# An antibody interface on a DUF952 protein

The target is a DUF952 domain-containing protein from Alphaproteobacteria. Its binding site combines a short helix rich in charged residues with part of a second helix and neighbouring strands and loops.

Target sequence: MAHIFKLLRAVEWAAFEASGEFAGSPDDLRDGYIHMSTADQVEGTFVKYFAGEAGVVRVALDPQALGEALRWEPSRGGALFPHLYRALRLDEVVAATPL

Starting antibody Fv: VH: EVQLVESGGGLVQPGGSLRLSCAASGFTFSDFRMNWVRQAPGKGLEWVGEILNKDLLYTTHYAESVKGRFTISRDDSKNSLYLQMNSLKTEDTAVYYCARLHYNRRFINDPDALKMPWGQGTTVTVSS VL: DIVMTQTPLSLSVTPGQPASISCKSSQSLLGMDDFIKLNWVLQKPGQSPQRLIYEADIRDSGVPDRFSGSGSGTDFTLKISRVEAEDVGVYYCMQSKGLPTFGQGTKLEIK

Here is the predicted structure of the unmutated complex.
Amino acid sequence: MAHIFKLLRAVEWAAFEASGEFAGSPDDLRDGYIHMSTADQVEGTFVKYFAGEAGVVRVALDPQALGEALRWEPSRGGALFPHLYRALRLDEVVAATPL
Amino acid sequence: EVQLVESGGGLVQPGGSLRLSCAASGFTFSDFRMNWVRQAPGKGLEWVGEILNKDLLYTTHYAESVKGRFTISRDDSKNSLYLQMNSLKTEDTAVYYCARLHYNRRFINDPDALKMPWGQGTTVTVSS
Amino acid sequence: DIVMTQTPLSLSVTPGQPASISCKSSQSLLGMDDFIKLNWVLQKPGQSPQRLIYEADIRDSGVPDRFSGSGSGTDFTLKISRVEAEDVGVYYCMQSKGLPTFGQGTKLEIK
């Protein structure tokens, strides 16, 4: 199964590890879901939104384990992106890789 | 059919407290974040704060002008939104609206979920 | 906080003539989903606010096609191709990229 990914800033990852829950980055909270990326999309996301950021953590997730709250929805350009319509739990993290 | 109805406005002295309510109907209230927006007499619209839905842990955010004094809560079983206002100041005098400012694209095929409903407003006057 | 700046703050228009309202944001309103988090809201005299346009250029249901929105990034425009008497009120741009903020409002009057 192909993993999907969330990029977290260092402070966001630290808070997630401490509390066990992640309700979203500022953009996620505004949109009402956690923005995620496929393997093919994650580099584009990093370049667009995280360039020059130190300590970014790439969190790998299993889409099957996320269940019904995970939806695949088009961006304005038409490509489908994974969106999680709930807080992410720490026990759902498959791997966390500092970039 | 989507409706929001505010209540609880009134006259209060500076330093006093007041609690506003908003009754929601015509949509699945628990799926949506809710907002308070106010409008001082003769002035523009000012966002006051929000409360997210249960799936986002009922997270709240506030405008800087009200942080520490105002508390937003909700009761999904009663389809109700609340604003507790403490330490009121004369500059808090306004019409207070509850509003659903955000829609969710997962509801793109539901015209009522795409609307931006506002209540009729309830007036709060803070005066000596 | 994202600051929203509207110009002009007041407009007086002869019926049947066009009107144009500008809104500038202090930051890009482009979301991670590439949708633009910009709304236009009208408050008619004595009424609650009502949304006219969302995602910068999509008209709400029931909004006449003489209203159009355009723009991207930080610069946005609301146009009314032919102003009618029912269009009077105060127009606000509102962003939802960050915590919601409104422009100062543009009062539209009939000359």
């Amino acid at each position: 199964m192909a993993h999907i990914f969330k990029l977290l800033r260092a402070v966001e990852w630290a808070a997630f590890e401490a509390s066990g829950e992640f309700a979203g980055s500022p953009d996620d909270l505004r949109d009402g879901y956690i923005h995620m990326s496929t393997a093919d999309q994650v580099e584009g996301t990093f370049v667009k939104y995280f360039a020059g950021e130190a300590g970014v953590v790439r969190v790998a997730l299993d889409p099957q384990a996320l269940g019904e709250a995970l939806r695949w929805e088009p961006s304005r350009g038409g490509a489908l992106f994974p969106h999680l319509y709930r807080a992410l739990r720490l026990d759902e993290v498959v791997a966390a890789t500092p970039l | 059919e989507v409706q929001l109805v505010e209540s609880g406005g009134g006259l209060v002295q500076p330093g006093g407290s007041l609690r506003l309510s908003c009754a929601a109907s015509g949509f699945t209230f628990s799926d949506f974040r809710m907002n308070w927006v106010r409008q001082a007499p003769g002035k523009g619209l000012e966002w006051v704060g929000e409360i997210l839905n249960k799936d986002l842990l009922y997270t709240t955010h506030y405008a800087e002008s009200v942080k520490g004094r105002f508390t937003i809560s909700r009761d999904d079983s009663k389809n109700s939104l609340y604003l507790q206002m403490n330490s009121l100041k004369t500059e808090d005098t306004a019409v207070y609206y509850c509003a659903r400012l955000h829609y969710n694209r997962r509801f793109i095929n539901d015209p009522d979920a795409l609307k931006m409903p506002w209540g009729q407003g309830t007036t709060v006057t803070v005066s000596s | 906080d994202i600051v929203m700046t509207q110009t002009p703050l007041s407009l007086s228009v002869t019926p049947g003539q066009p009107a144009s309202i500008s809104c500038k944001s202090s930051q890009s309103l482009l979301g991670m989903d590439d949708f633009i988090k910009l709304n236009w809201v009208l408050q008619k005299p004595g009424q609650s606010p009502q949304r006219l346009i969302y995602e910068a250029d999509i008209r709400d249901s029931g909004v006449p096609d003489r209203f159009s929105g355009s723009g991207s990034g930080t610069d946005f425009t609301l146009k009314i191709s032919r102003v009618e008497a029912e269009d009077v009120g105060v127009y606000y741009c509102m962003q939802s990229k960050g915590l919601p903020t409104f422009g100062q409002g543009t009062k539209l009057e009939i000359k």

All structures and binding outcomes here are computational predictions, not measurements. Antibody residues carry H: or L: for the heavy or light chain and are numbered sequentially along each chain; target residues have no prefix. Each design is made from, and compared with, the best so far, called the baseline.

## The light chain and the charged helix

The binder carrying L:Gly98Pro, in CDR-L3, is predicted to underperform the starting baseline. The glycine backbone hydrogen-bonds to Arg30, whereas the proline variant cannot be placed reliably on the target. Proline restricts the backbone and may disfavour the loop shape behind that bond.

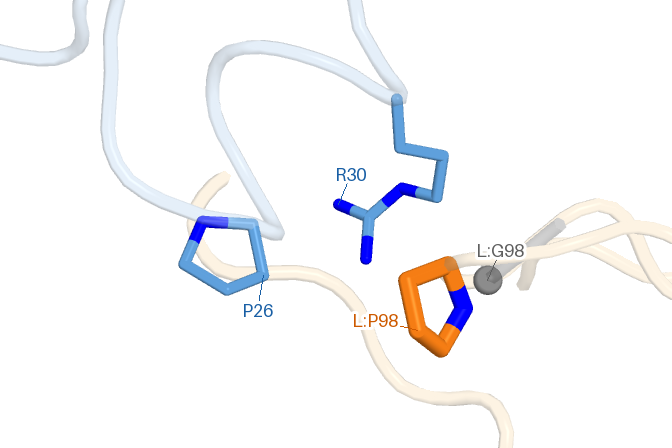
L:Gly98Pro near Pro26 and Arg30, with the old residue in gray, the new one in orange and target residues in blue. These views use one predicted model apiece and draw its polar contacts as dashes; the text goes by what most predictions agree on, which may be fewer bonds.

Versus the baseline, the L:Met32Arg variant is predicted to be a far stronger binder. Both side chains at this CDR-L1 position rest against Asp27, His35 and Tyr49. Arginine plausibly keeps methionine's reach while adding a charge suited to the acidic helix, although no salt bridge appears and the positive Lys6 is close. Elsewhere, H:Asn104 gains a hydrogen bond to the Asp31 backbone, and L:Lys97 loses its salt bridge to Asp27. This design becomes the baseline.

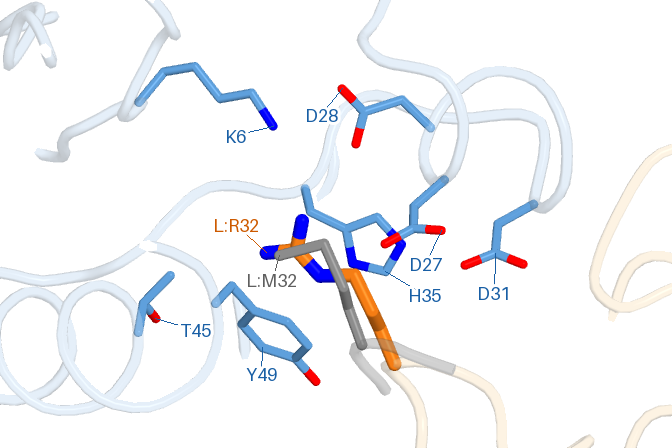
L:Met32Arg among Lys6, Asp27, His35 and Tyr49.

## Loop contacts around Arg76, Gly32 and His35

Grafting H:Thr59Tyr and L:Asp34Trp onto the baseline loosens its predicted grip. In CDR-H2, tyrosine settles against Ala23, which threonine only grazes. In CDR-L1, tryptophan extends the contact at Arg76 to Ser75 and Gly77. However, H:Asn104 loses its hydrogen bonds to Asp31 and Tyr85, and L:Asp33 its backbone bond to Arg76. Added bulk may displace these polar contacts, though neither change is isolated.

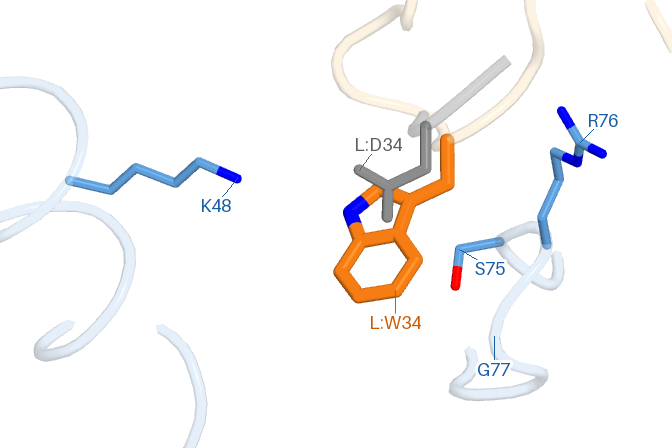
L:Asp34Trp beside Lys48, Ser75, Arg76 and Gly77.

Once H:Leu56Tyr and L:Arg32Ile are introduced, the modelled interaction weakens sharply. In the baseline, the CDR-H2 leucine lies against Gly32 and the arginine reaches Asp27, His35 and Tyr49. The variant has no dependable bound arrangement, so its contacts cannot show which change matters.

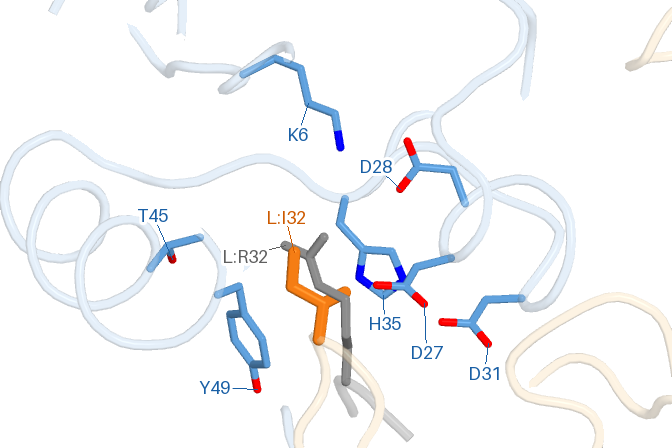
L:Arg32Ile with Asp27, His35 and Tyr49.

In silico, H:His102Trp in CDR-H3 should lower affinity. Tryptophan keeps histidine's hydrogen bond to the Arg30 backbone and adds contact with Gly32. Yet H:Arg33 loses its own bond to that backbone, and H:Asn104 its bond to Asp31, suggesting that the larger ring unsettles its neighbours.

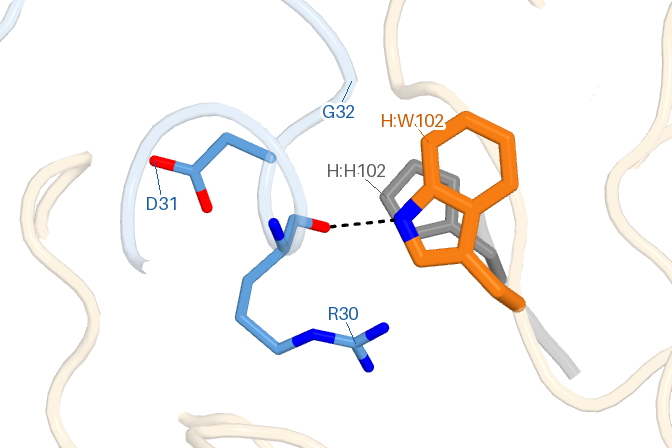
H:His102Trp next to Arg30, Asp31 and Gly32.

What H:Leu56Tyr with H:Leu57Ile does to predicted binding is reduce it greatly. The original leucines cover Gly32 and a patch formed by Glu21, Ala23 and Ala87. No reliable complex emerges for the variant. A bulky ring or a branch nearer the backbone might fit these surfaces poorly.

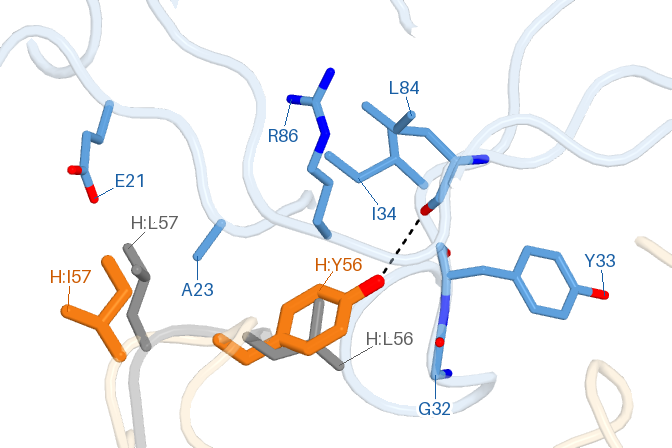
H:Leu56Tyr and H:Leu57Ile near Glu21, Ala23, Gly32 and Arg86.

The binder carrying L:Arg32Asn is predicted to fall far short of the baseline. Asparagine only brushes Asp27, Asp31, His35 and Tyr49. It seems too short to fill the space that arginine occupies, and it also lacks the charge.

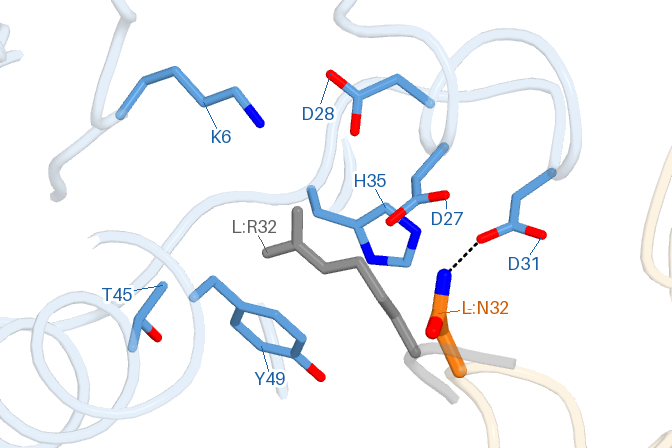
L:Arg32Asn among Asp27, Asp31, His35 and Tyr49.

Versus the baseline, L:Arg32Ser is expected to give a much weaker binder. Serine hydrogen-bonds to His35 but gives up arginine's packing, while H:Asn104 loses its bond to Tyr85. As with asparagine, a small polar group appears to be a poor substitute for a long side chain.

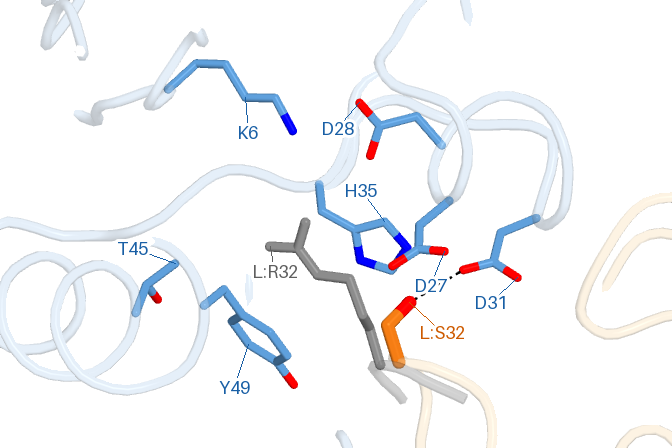
L:Arg32Ser with Asp27, His35 and Tyr49.

## The surface from Leu29 to Ala87

Grafting H:Arg33Asn and H:Leu57Gly onto the baseline greatly loosens its computed grip. H:Arg33, in CDR-H1, normally lies along Arg30 and hydrogen-bonds to the backbones of Leu29 and Arg30. Asparagine may not reach that far, and glycine removes the side chain covering Ala23 and Ala87. Either could matter, but the variant's placement is too uncertain to tell.

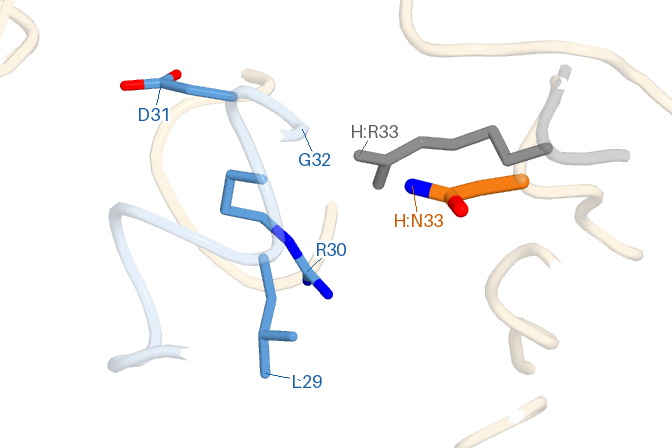
H:Arg33Asn facing Leu29, Arg30, Asp31 and Gly32.

Once H:Arg33Leu and L:Arg32Trp are introduced, the predicted interaction becomes far weaker, with no well-defined binding position. Leucine's side chain cannot donate hydrogen bonds to the Leu29 and Arg30 backbones, and rigid tryptophan may fit poorly beside His35 and Tyr49. Their separate effects are unknown.

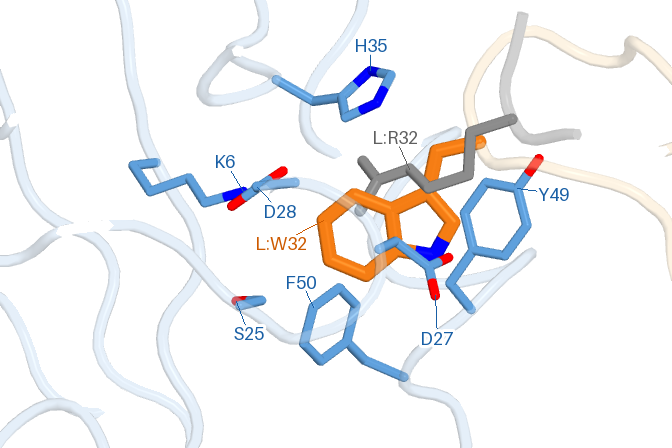
L:Arg32Trp near Asp27, His35, Tyr49 and Phe50.

In silico, H:Asp55Ala should leave affinity about the same. Like aspartate, alanine at this CDR-H2 position leans on Arg86 and makes a backbone-to-backbone hydrogen bond with Ala87. The carboxylate therefore seems dispensable. With no clear gain, the baseline keeps aspartate.

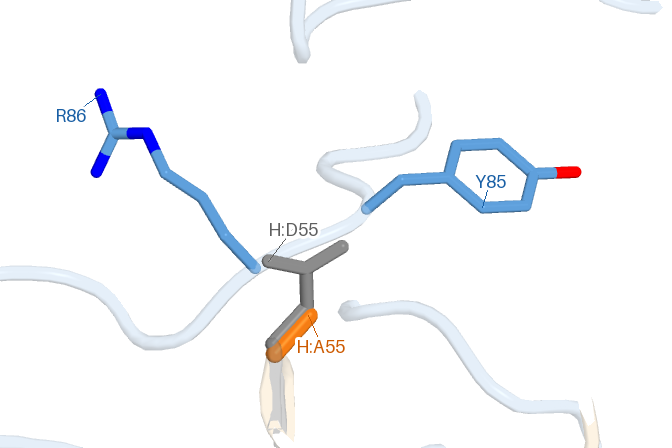
H:Asp55Ala beside Tyr85 and Arg86.

What H:Leu56Tyr with L:Arg32Asn does to modelled binding is cut it severely. The baseline contacts at Gly32 and around His35 give way to an unresolved complex. L:Arg32Asn is already very costly alone but still yields a defined interface, which hints that the tyrosine adds a problem of its own.

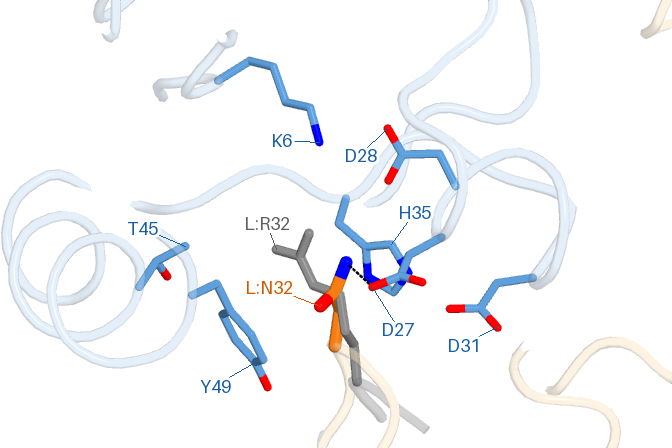
L:Arg32Asn in the region of Lys6, Asp27, His35 and Tyr49.

The binder carrying H:Leu52Asn and H:Leu57His is predicted to underperform the baseline by a wide margin. H:Leu52 normally meets Leu29, and H:Leu57 covers Glu21, Ala23 and Ala87. Polar replacements plausibly suit these largely nonpolar contacts less well, although there is no trustworthy structure to confirm it.

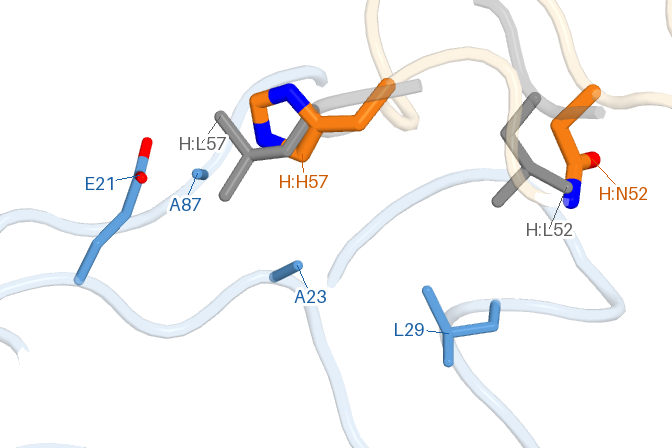
H:Leu52Asn and H:Leu57His with Glu21, Ala23, Leu29 and Ala87.

## The surroundings of Arg30 and Arg76

Versus the baseline, the L:Lys97Glu variant is computed to be a far weaker binder. The CDR-L3 lysine only skims Arg30, while glutamate forms a salt bridge and a backbone hydrogen bond with it. But the new carboxylate sits near the negative Asp31, H:Glu50 loses its salt bridge to Arg30, and H:Asn104 loses its bond to Asp31. Repulsion and rearrangement may outweigh the new pairing.

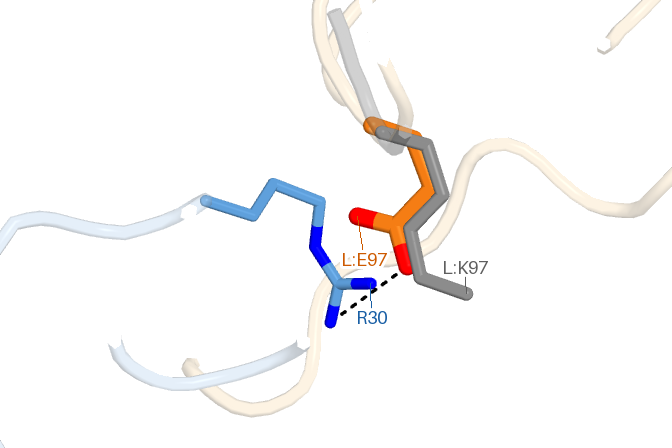
L:Lys97Glu beside Arg30.

Grafting L:Asp34Tyr onto the baseline loosens its expected grip. Tyrosine retains contact with Arg76, adds Ser75 and hydrogen-bonds to Lys48. As in the design with tryptophan here, L:Asp33 loses its backbone bond to Arg76 and H:Asn104 its bond to Asp31. An aromatic ring at this position may shift the loop.

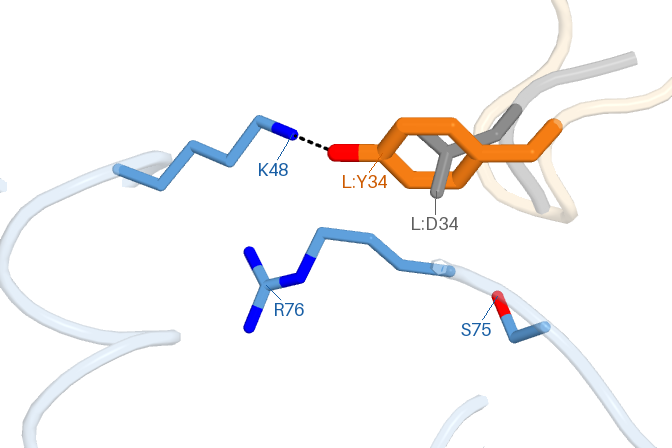
L:Asp34Tyr with Lys48, Ser75 and Arg76.

Once H:Ile108Leu and L:Ile36Glu are introduced, the predicted interaction strengthens. The CDR-H3 position makes no lasting target contact with either side chain, and the CDR-L1 position remains at the fringe of Arg76. Longer-range attraction to that arginine or altered loop shape could contribute, but the contacts do not explain the gain. Both changes enter the baseline, with neither credited alone.

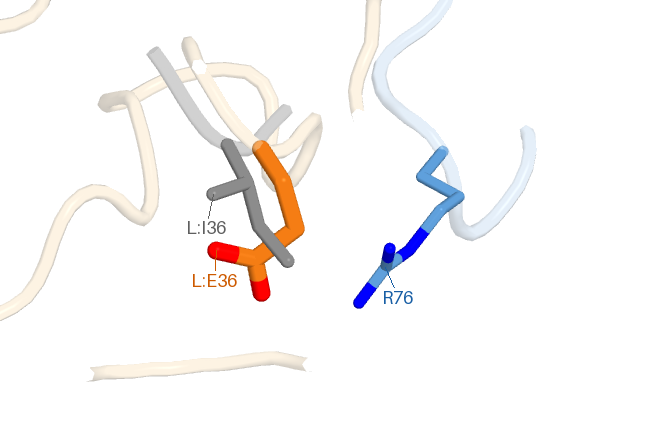
L:Ile36Glu near Arg76.

In silico, H:Glu50Asp in CDR-H2 should raise affinity. The shorter aspartate gives up the salt bridge to Arg30 and has no persistent target contact. Hydrogen bonds from H:His102 and L:Gly98 to Arg30, and from H:Asn104 to Asp31, also disappear. In exchange, H:Arg33 gains packing against Arg30 and H:Thr59 against Leu29. The shorter side chain may let the helix sit more snugly, and the change is kept.

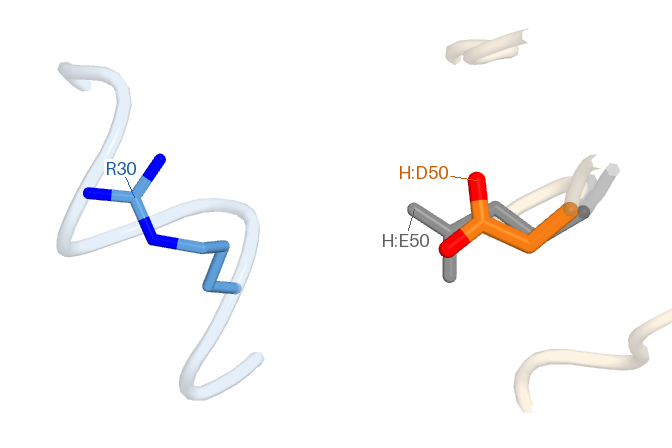
H:Glu50Asp with Arg30.

## The interface as a whole

The best design combines L:Met32Arg, L:Ile36Glu, H:Glu50Asp and H:Ile108Leu. It is predicted to bind far better than the start, and its interface is modelled with confidence.

Its sequence: VH: EVQLVESGGGLVQPGGSLRLSCAASGFTFSDFRMNWVRQAPGKGLEWVGDILNKDLLYTTHYAESVKGRFTISRDDSKNSLYLQMNSLKTEDTAVYYCARLHYNRRFLNDPDALKMPWGQGTTVTVSS VL: DIVMTQTPLSLSVTPGQPASISCKSSQSLLGRDDFEKLNWVLQKPGQSPQRLIYEADIRDSGVPDRFSGSGSGTDFTLKISRVEAEDVGVYYCMQSKGLPTFGQGTKLEIK

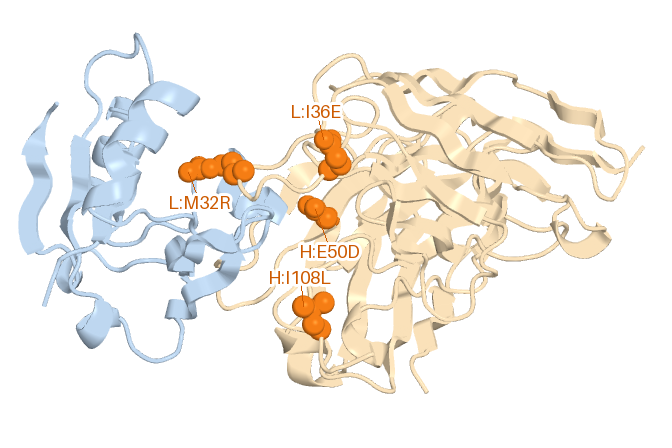
The final complex, with the target in pale blue, the binder in pale orange and side chains that differ from the start as orange spheres.

The predictions most clearly favor a long, positive side chain against Asp27, His35 and Tyr49: L:Arg32 does far better than methionine, asparagine or serine. Beside it, L:Asp33, L:Asp34 and L:Phe35 hold the Arg76 region, with the small, acidic L:Asp34 also pairing with Lys48.

On the heavy chain, the favored design keeps H:Arg33 bonded to the helix backbone, H:Asn104 and H:Arg106 against Tyr85, and nonpolar packing from H:Leu52, H:Leu56 and H:Leu57. Support for H:Arg33 and these leucines comes only from paired changes. H:Asp55 tolerates alanine, the shorter acid H:Asp50 is preferred, and H:Leu108 with L:Glu36 helps as a pair.

The predictions argue against aromatic replacements for L:Asp34, tryptophan for H:His102, proline for L:Gly98 and glutamate for L:Lys97. Overall, they favor close packing around the charged helix and an intact backbone bond to Arg76 over extra bulk or a salt bridge that disturbs its neighbours.